An antibody Fv against a sigma-70 region 2 protein

The antibody covers a surface of helices and loops on an RNA polymerase sigma-70 region 2 domain-containing protein from Bacillota. Exposed hydrophobic side chains lie there beside acidic groups and accessible backbone. Every structure and every effect on binding described here comes from computation, not experiment.

Target sequence: MPKTFPPSNYGISAQPALEKYFIQTGFYDLLPLALQLAEEQGFNQDEIIEAICKVNDKFDQYPPTKNRTAWFKTVFQEKLKEARGDILAFQAARKFRQCN

Starting design: VH: QVQLVESGGGVVRPGRSLRLSCAASGFTFRNFGMNWVRQAPGKGLEWVAYISYNGSKKYYRDSVKGRFTISRDDSKNTLYLQMNSLRTEDTAVYYCARARNPQADDDDPWNGLFVWGLGTTVTVSS VL: DIVMTQSPLSLSVTPGEPASISCRSSQSLVNDNGDNRLDWYLQKPGHSPQLLIYLASKRFSGVPDRFSGSGSGTEYTLKISRVEAEDVGVYYCMQSLEYPLTFGQGTKLEIK

This is the structural model for those sequences.
């Protein structure tokens, strides 16, 4: 197991867990964009984590053919809204969805 | 957590074969291209082979072409390196490494080595 | 094949002082999108390599901001603004423009 440097702060809520999900899904290079998009509309870290897992599911079925960044921007914003709905329903039922 | 664990290394005589495995966990293995990189004792890093996420493209360093075969089994989340006709020059620690992006090509076809395994040692000696 | 040449091959640094490692390529590493396809890796003693910098200048997760990468075309530099004991190891550049992927020879960083 390689040792890593300590995590960096990324403004709003860039936590080690958040970075791990973006590494897991292969969108780490787009984490700054994701944080910007989430911050602009007031989404929190749990919603971002759920959204990136949903992006990964969408990628499995309908990967981009061109312009990966534009695809990500559109899909991630959509998945943020879906994640908020799911998390509110989960809190009422006390369940939380996880990536793989 | 994302993890890569190699196995199958050992001590063999020249001309023999070994198959290395790299077990992947914590990510959607079938979405990523995979690499093998080796390091001879006391030497630097040397890229060995690549396989694309869907297996349609395979690349090898010249010194292993025709002797080594990279393959993947997505149902087992496992990368393989079949090493035939081994030579003493193949003695090294072998690492598997995952590409940056889950995609294949158009915008970003060759990506860095973002996640590395622990390594497995191959010794070829008479 | 693209040849990658590092200098120096060995570097001994007093803690707290800066360090600089150069990497030169036999041809431009700029792709069609304008990206500099040059990565930096660190291999600490007894460990697997780990990514430090990708696309010449972008720090990977957990990499302290005392590490910075710069350069374009055929010439690239990794700088450590204040070397710490944990920075000991061998640093490699690698081009990610075309296959075969190729590494520099490595630069061993030691503490005086």
């Amino acid at each position: 197991m390689p040792k890593t440097f300590p995590p960096s702060n990324y403004g709003i809520s860039a936590q080690p867990a958040l970075e791990k999900y973006f590494i897991q899904t292969g969108f780490y290079d787009l984490l700054p964009l994701a944080l910007q998009l989430a911050e602009e509309q007031g989404f929190n870290q749990d919603e971002i984590i759920e959204a990136i897992c949903k992006v990964n599911d969408k990628f499995d079925q309908y990967p981009p053919t061109k312009n990966r960044t534009a695809w990500f921007k559109t899909v991630f914003q959509e998945k943020l809204k879906e994640a908020r709905g799911d998390i509110l329903a989960f809190q009422a039922a006390r369940k939380f969805r996880q990536c793989n | 957590q994302v993890q890569l664990v190699e196995s199958g290394g050992g001590v063999v005589r020249p001309g023999r074969s070994l198959r290395l495995s790299c077990a992947a966990s914590g990510f959607t293995f079938r979405n990523f291209g995979m690499n093998w990189v080796r390091q001879a004792p006391g030497k630097g890093l040397e890229w060995v082979a690549y396989i694309s996420y869907n297996g349609s493209k395979k690349y090898y360093r010249d010194s292993v072409k025709g002797r080594f075969t990279i393959s993947r089994d997505d149902s087992k989340n496992t990368l393989y390196l079949q090493m035939n006709s081994l030579r003493t020059e193949d003695t090294a620690v072998y690492y598997c490494a995952r590409a940056r992006n889950p995609q294949a090509d158009d915008d970003d076809p060759w990506n860095g080595l973002f996640v590395w395994g622990l390594g497995t040692t191959v010794t070829v000696s008479s | 094949d693209i040849v990658m040449t590092q200098s120096p091959l060995s570097l001994s640094v007093t803690p707290g002082e800066p360090a600089s490692i150069s990497c030169r390529s036999s041809q431009s590493l700029v792709n069609d999108n304008g990206d500099n396809r040059l990565d930096w890796y660190l291999q600490k003693p007894g460990h697997s390599p780990q990514l430090l910098i990708y696309l010449a200048s972008k720090r990977f997760s957990g990499v302290p901001d005392r590490f910075s990468g710069s350069g374009s075309g055929t010439e690239y530099t990794l700088k450590i603004s204040r070397v710490e004991a944990e920075d000991v190891g061998v640093y490699y550049c690698m081009q990610s423009l075309e296959y075969p992927l190729t590494f520099g020879q490595g630069t061993k960083l030691e503490i005086k």

Numbering is sequential along each chain and follows no antibody scheme. Binder residues are marked heavy or light. At the start, light CDR2 and its neighboring framework meet target Glu19, Ile23, Tyr28 and Asp29. Heavy CDR1 spans target Gln24, Gly26, Phe59 and Asp60, while heavy CDR3 reaches from target Ile23 to Arg68.

Owing to light Tyr54Leu, the complex is predicted to weaken. This framework tyrosine rests against target Tyr28 and Asp29, and with leucine the binder cannot be placed reliably. A branched aliphatic side chain probably makes a poor stand-in for the flat ring.

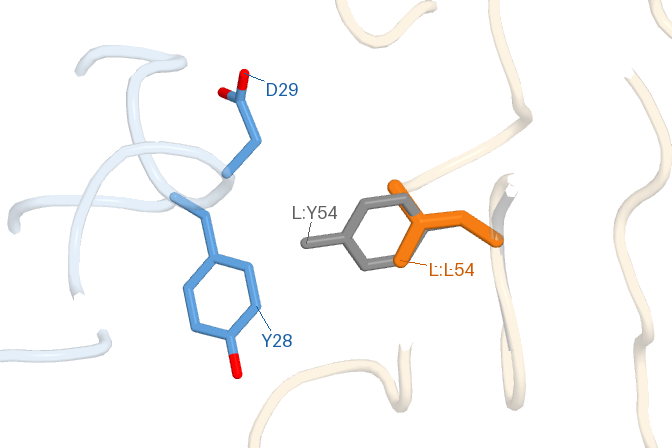
Light Tyr54Leu is overlaid on the earlier pose beside target Tyr28 and Asp29, with the old side chain gray, the new one orange and target residues blue. The close-ups each come from a single predicted structure, whose polar contacts are dashed; the text counts only contacts that most of the models share.

In the variant heavy Asn101Phe/Pro102Arg, predicted binding is diminished. In CDR3, heavy Asn101 hydrogen-bonds to target Arg68, and heavy Pro102 lies against target Gly26 and Phe59. The new arrangement is uncertain, but phenylalanine cannot keep that side-chain bond, and arginine replaces a compact ring with a long, charged chain.

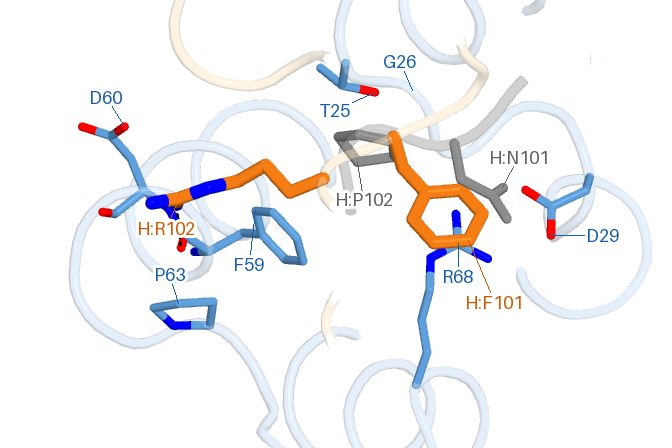
Heavy Asn101Phe/Pro102Arg is shown with target Gly26, Phe59 and Arg68.

Heavy Gly26His/Gln103Phe is expected to make a looser binder than the starting design. Heavy Gly26 in CDR1 only grazes target Gln24, while heavy Gln103 in CDR3 leans on target Phe59. Either added ring might crowd the interface, but there is no dependable structure to tell.

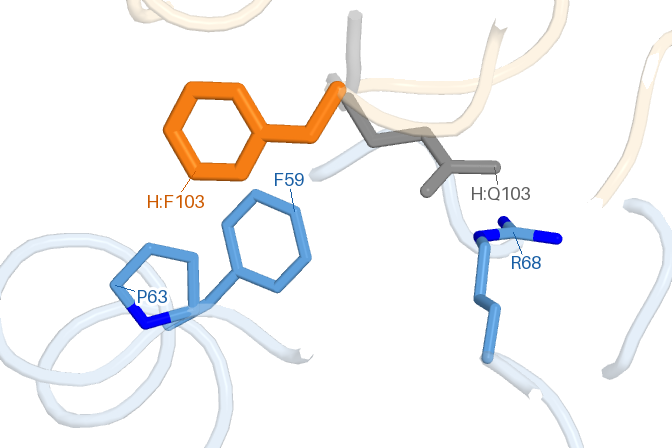
Heavy Gln103Phe appears with target Phe59, Pro63 and Arg68.

With heavy Gly26Asn/Val115Thr and light Tyr54Asp, the modelled complex strengthens. Heavy Asn26 still grazes target Gln24, and heavy Thr115 in CDR3 gives up valine's faint contact with target Ile23. Light Asp54 trades the ring's packing for a hydrogen bond to target Tyr10. The binder also shifts, adding hydrogen bonds from heavy Arg98 to the target Gln24 backbone and from heavy Asn101 to target Asp29 and the Gly26 backbone. These may explain the gain, though no single substitution can be credited. All three carry forward.

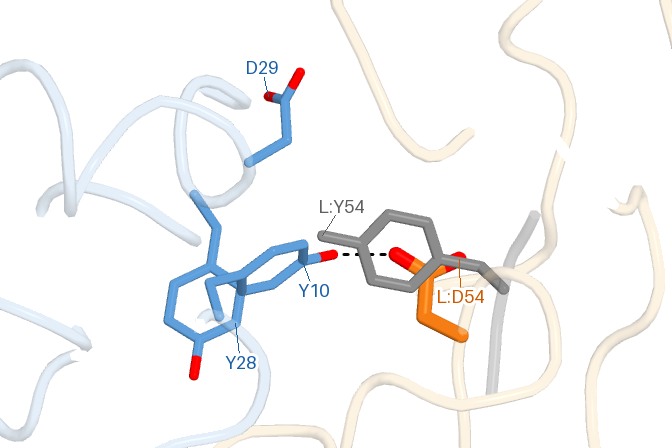
Light Tyr54Asp is shown with target Tyr10, Tyr28 and Asp29.

In the variant combining heavy Arg98Leu with light Arg59Tyr, computed binding is greatly diminished. Heavy Arg98 in CDR3 hydrogen-bonds to the backbone of target Ile23 and Gln24, whereas light Arg59 in CDR2 merely brushes target Asn9 and Tyr28. No trustworthy pose emerges, but leucine's side chain cannot donate hydrogen bonds, which suggests one cause.

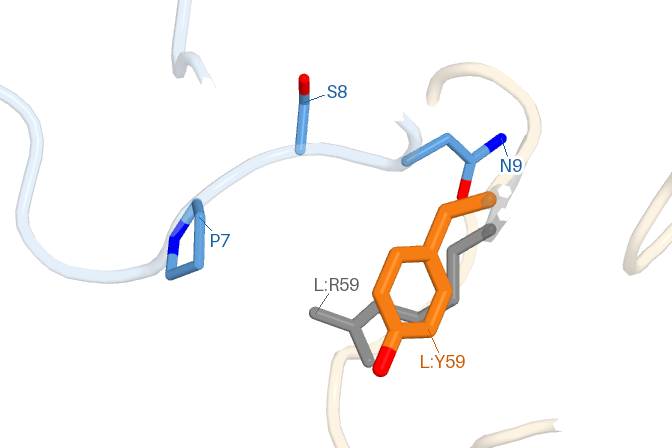
Light Arg59Tyr is overlaid on the earlier pose near target Pro7, Ser8 and Asn9.

Heavy Asn31Arg/Trp110Pro is predicted to make a much tighter binder than the best design so far. Heavy Asn31 in CDR1 touches target Phe59 and hydrogen-bonds to Asp60. Arginine lies along target Phe59, Asp60 and Pro63, forming a salt bridge with Asp60 and a hydrogen bond to its backbone. Heavy Arg30 gains a bond to that backbone too. A long, positive side chain seems well suited here. Heavy position 110 has no steady target contact before or after, though proline could help by shaping CDR3. Both substitutions are kept.

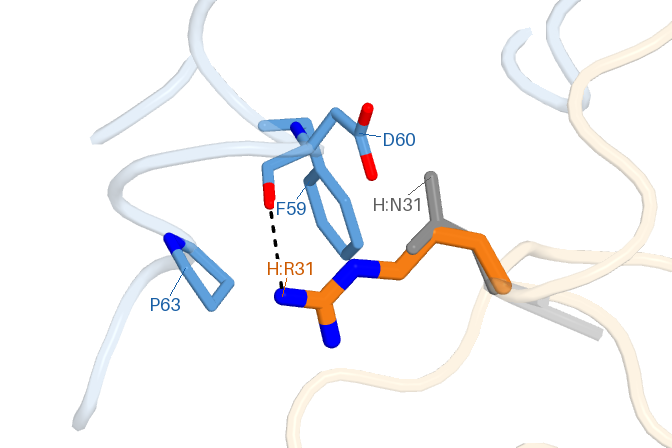
Heavy Asn31Arg appears with target Phe59, Asp60 and Pro63.

Owing to heavy Phe32Trp, the modelled complex weakens. The larger CDR1 ring keeps its contact with target Gly26 and adds Thr25. However, heavy Arg100 loses a salt bridge with target Asp29, and heavy Pro102 parts from target Phe27. The added bulk apparently disturbs neighboring CDR3.

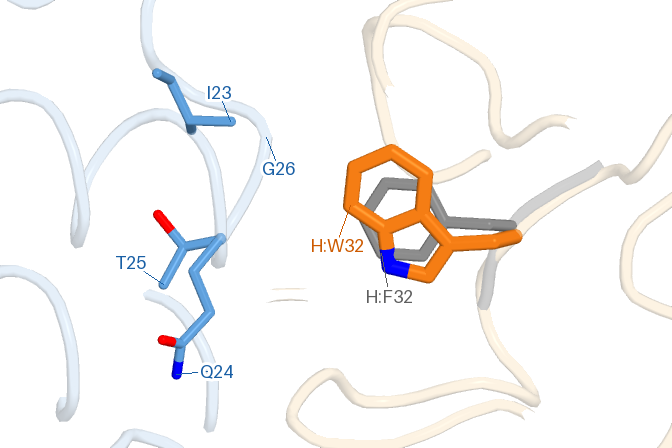
Heavy Phe32Trp is shown with target Ile23 through Gly26.

With heavy Arg98Ser/Asn101Gly and light Ser61Phe, predicted binding is sharply diminished. Each original residue makes hydrogen bonds: heavy Arg98 to the target Ile23 and Gln24 backbone, heavy Asn101 to target Gly26 and Asp29, and light Ser61 in CDR2 to target Glu19 and Tyr28. Disrupting this polar network plausibly costs a great deal, although the variant's own contacts remain unresolved.

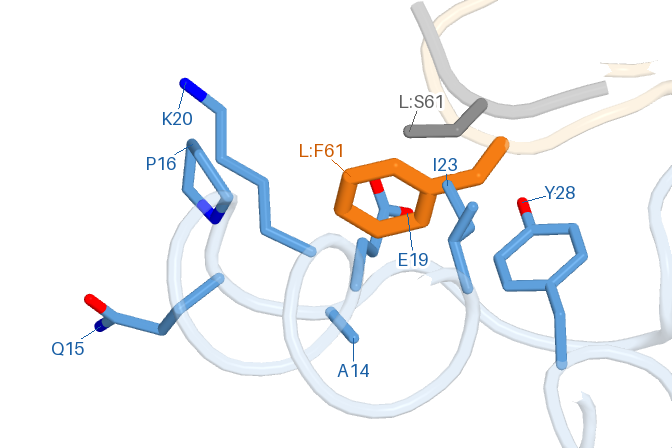
Light Ser61Phe is overlaid on the earlier pose near target Glu19, Ile23 and Tyr28.

Light Asp54Tyr is expected to make a tighter binder. In the best design so far, the aspartate has no lasting target contact, whereas the restored tyrosine lies against target Tyr28 and Asp29. The pose shifts, bringing heavy Val2 onto target Ile23. Heavy Arg31 leaves target Pro63, heavy Asn101 loses its bond to target Gly26, and heavy Arg100 exchanges its salt bridge with target Asp29 for a place near the like-charged Arg68. The added packing seems to outweigh these costs, so the earlier gain probably came despite the aspartate. Tyrosine carries forward.

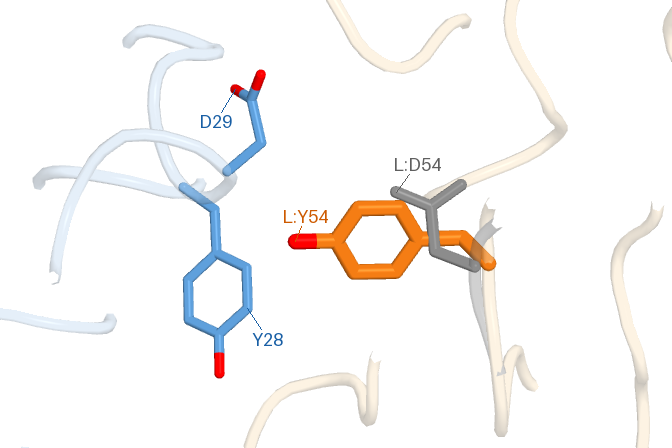
Light Asp54Tyr appears with target Tyr28 and Asp29, with the old binder overlaid on the new pose.

Owing to heavy Arg30Lys/Arg31Asn/Arg100His, the complex is predicted to weaken greatly. Heavy Lys30 keeps the salt bridge with target Asp60 but loses the backbone bond. Heavy Asn31 still touches target Phe59, with a hydrogen bond to Asp60 replacing arginine's packing there. Heavy His100 removes the charge opposition with target Arg68 and bonds to Asp29. Since that looks favorable, the CDR1 changes are the likelier cause.

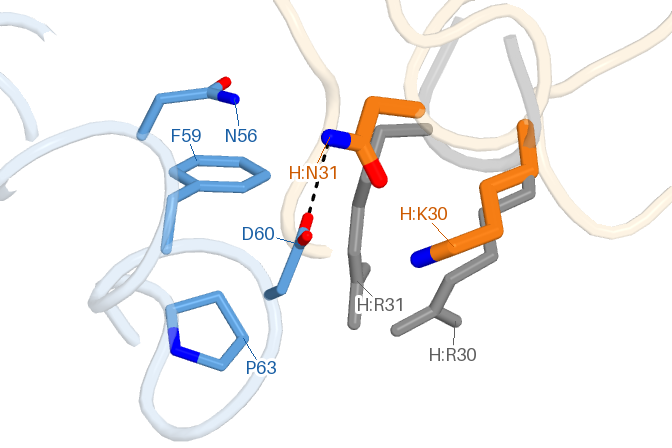
Heavy Arg30Lys/Arg31Asn is shown with target Asn56, Phe59, Asp60 and Pro63.

In the variant heavy Arg31Lys/Pro102Leu, computed binding is greatly diminished. Heavy Arg31 lies against target Phe59 and Asp60, and heavy Pro102 nestles among target Gly26, Phe27 and Phe59. The replacements preserve charge and hydrophobicity, so shape or loop rigidity may matter, though the variant yields no reliable pose.

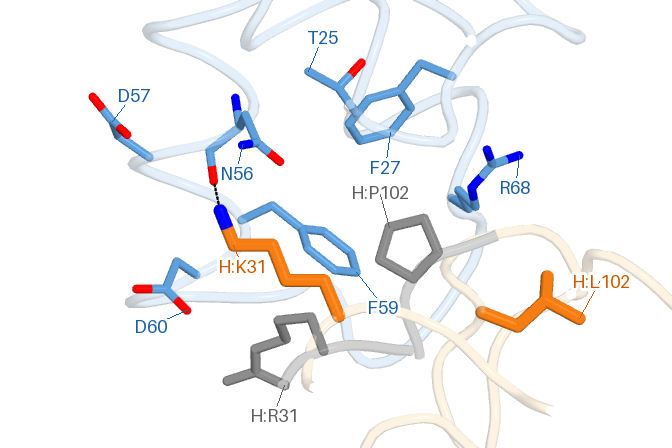
Heavy Arg31Lys/Pro102Leu appears with target Phe27, Phe59 and Asp60.

Heavy Ala104Gly is predicted to make a looser binder. This CDR3 alanine presses against target Pro64, whereas glycine only skims target Phe59, Pro63 and Pro64. Heavy Arg31 regains target Pro63, apparently too little to offset a lost methyl group and a more flexible loop.

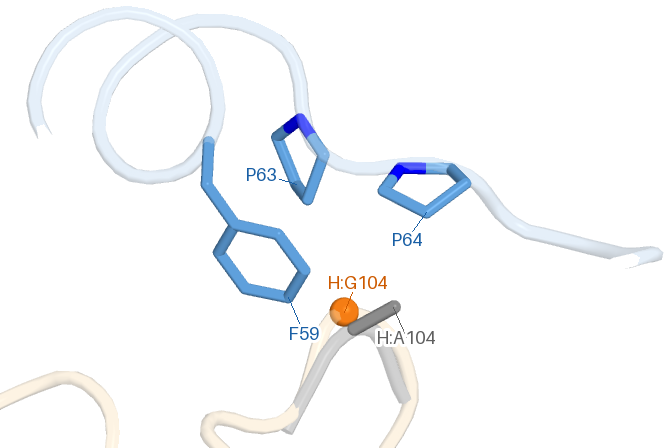
Heavy Ala104Gly is shown with target Phe59, Pro63 and Pro64.

With heavy Phe32Asn/Asn101Asp/Ala104Met, the modelled complex weakens severely. The original residues contact target Gly26, Arg68 and Pro64, respectively, and the variant cannot be positioned with confidence. Losing a ring, altering a hydrogen-bond partner and enlarging a small side chain could each contribute.

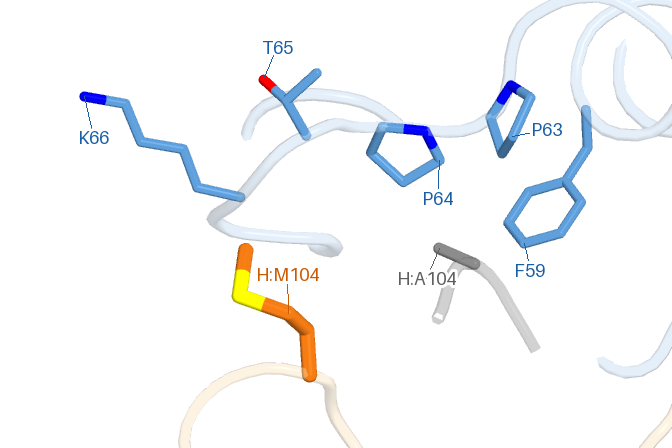
Heavy Ala104Met is overlaid on the earlier pose near target Phe59, Pro63 and Pro64.

In the variant heavy Arg30Asn, predicted binding is greatly diminished. Arginine holds target Asp60 by both its carboxylate and its backbone, while the short, neutral asparagine makes no steady contact. Heavy Arg100 no longer sits near target Arg68, yet that does not compensate. This lone substitution points to the grip on target Asp60 as an anchor.

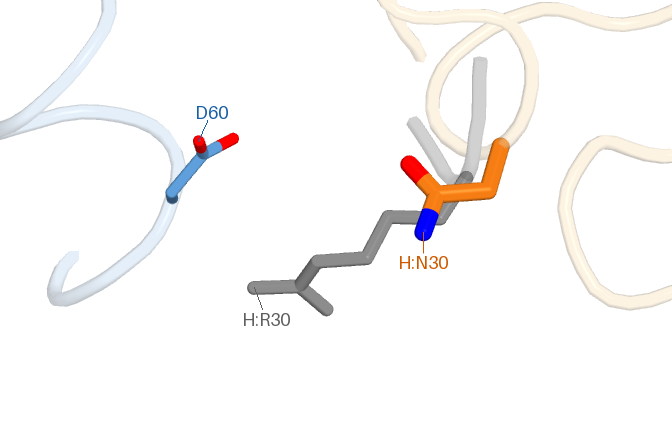
Heavy Arg30Asn appears with target Asp60.

Heavy Arg30Lys with light Ser61Glu is expected to make a much looser binder than the best design so far. Heavy Arg30 engages target Asp60, and light Ser61 hydrogen-bonds to target Glu19 and Tyr28. The new geometry is uncertain, but lysine may again miss the backbone bond, and glutamate could repel target Glu19.

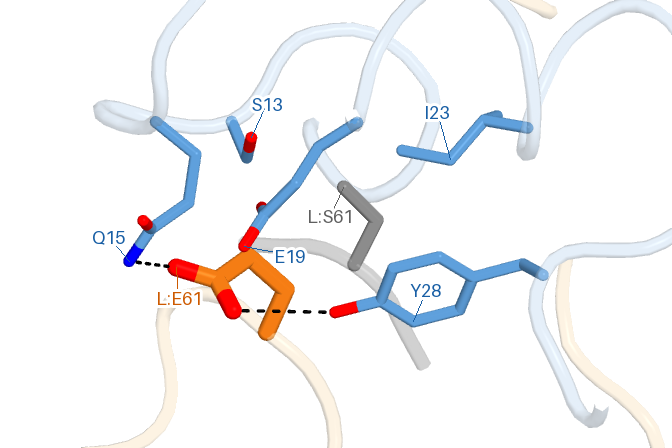
Light Ser61Glu is shown with target Glu19, Ile23 and Tyr28.

Owing to heavy Arg31Tyr and light Tyr54His/Arg59Met, the complex is predicted to weaken greatly. Heavy Arg31 lies on target Phe59 and Asp60, light Tyr54 covers target Tyr28 and Asp29, and light Arg59 scarcely reaches target Tyr28. Removing positive charge beside an acid and shrinking the light-chain ring are plausible costs, but no credible pose confirms either.

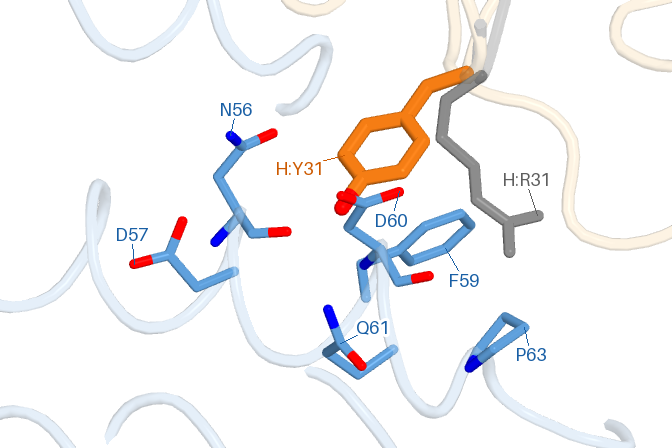
Heavy Arg31Tyr is overlaid on the earlier pose near target Phe59, Asp60 and Pro63.

The best design overall carries heavy Gly26Asn/Asn31Arg/Trp110Pro/Val115Thr with the starting light chain. Its interface is confidently modelled, and its predicted binding is far better than at the start.

Final design: VH: QVQLVESGGGVVRPGRSLRLSCAASNFTFRRFGMNWVRQAPGKGLEWVAYISYNGSKKYYRDSVKGRFTISRDDSKNTLYLQMNSLRTEDTAVYYCARARNPQADDDDPPNGLFTWGLGTTVTVSS VL: DIVMTQSPLSLSVTPGEPASISCRSSQSLVNDNGDNRLDWYLQKPGHSPQLLIYLASKRFSGVPDRFSGSGSGTEYTLKISRVEAEDVGVYYCMQSLEYPLTFGQGTKLEIK

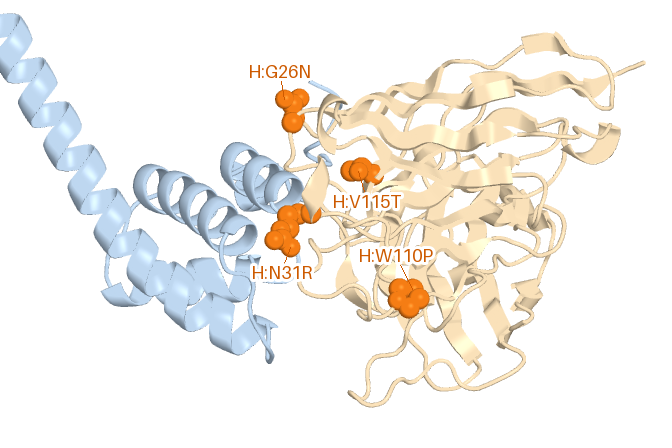
The whole final complex is shown with the target pale blue, the binder pale orange and side chains that differ from the start as orange spheres.

For this target, the predictions favor arginine at heavy 30 to grip target Asp60, and tyrosine at light 54 to cover target Tyr28 and Asp29. They prefer phenylalanine to tryptophan at heavy 32, against target Gly26, and alanine to glycine at heavy 104, against target Pro64. Single substitutions support each of these choices.

Combined substitutions give less direct support to heavy Arg31 along target Phe59 and Asp60, heavy Arg98 as a donor to the target Ile23 and Gln24 backbone, polar heavy Asn101 beside target Arg68, compact heavy Pro102 against target Phe59, and small, polar light Ser61 facing target Glu19. The predictions argue against shortening the interface arginines, assuming lysine can replace them, adding bulk at snug CDR3 contacts or placing an acid opposite target Glu19.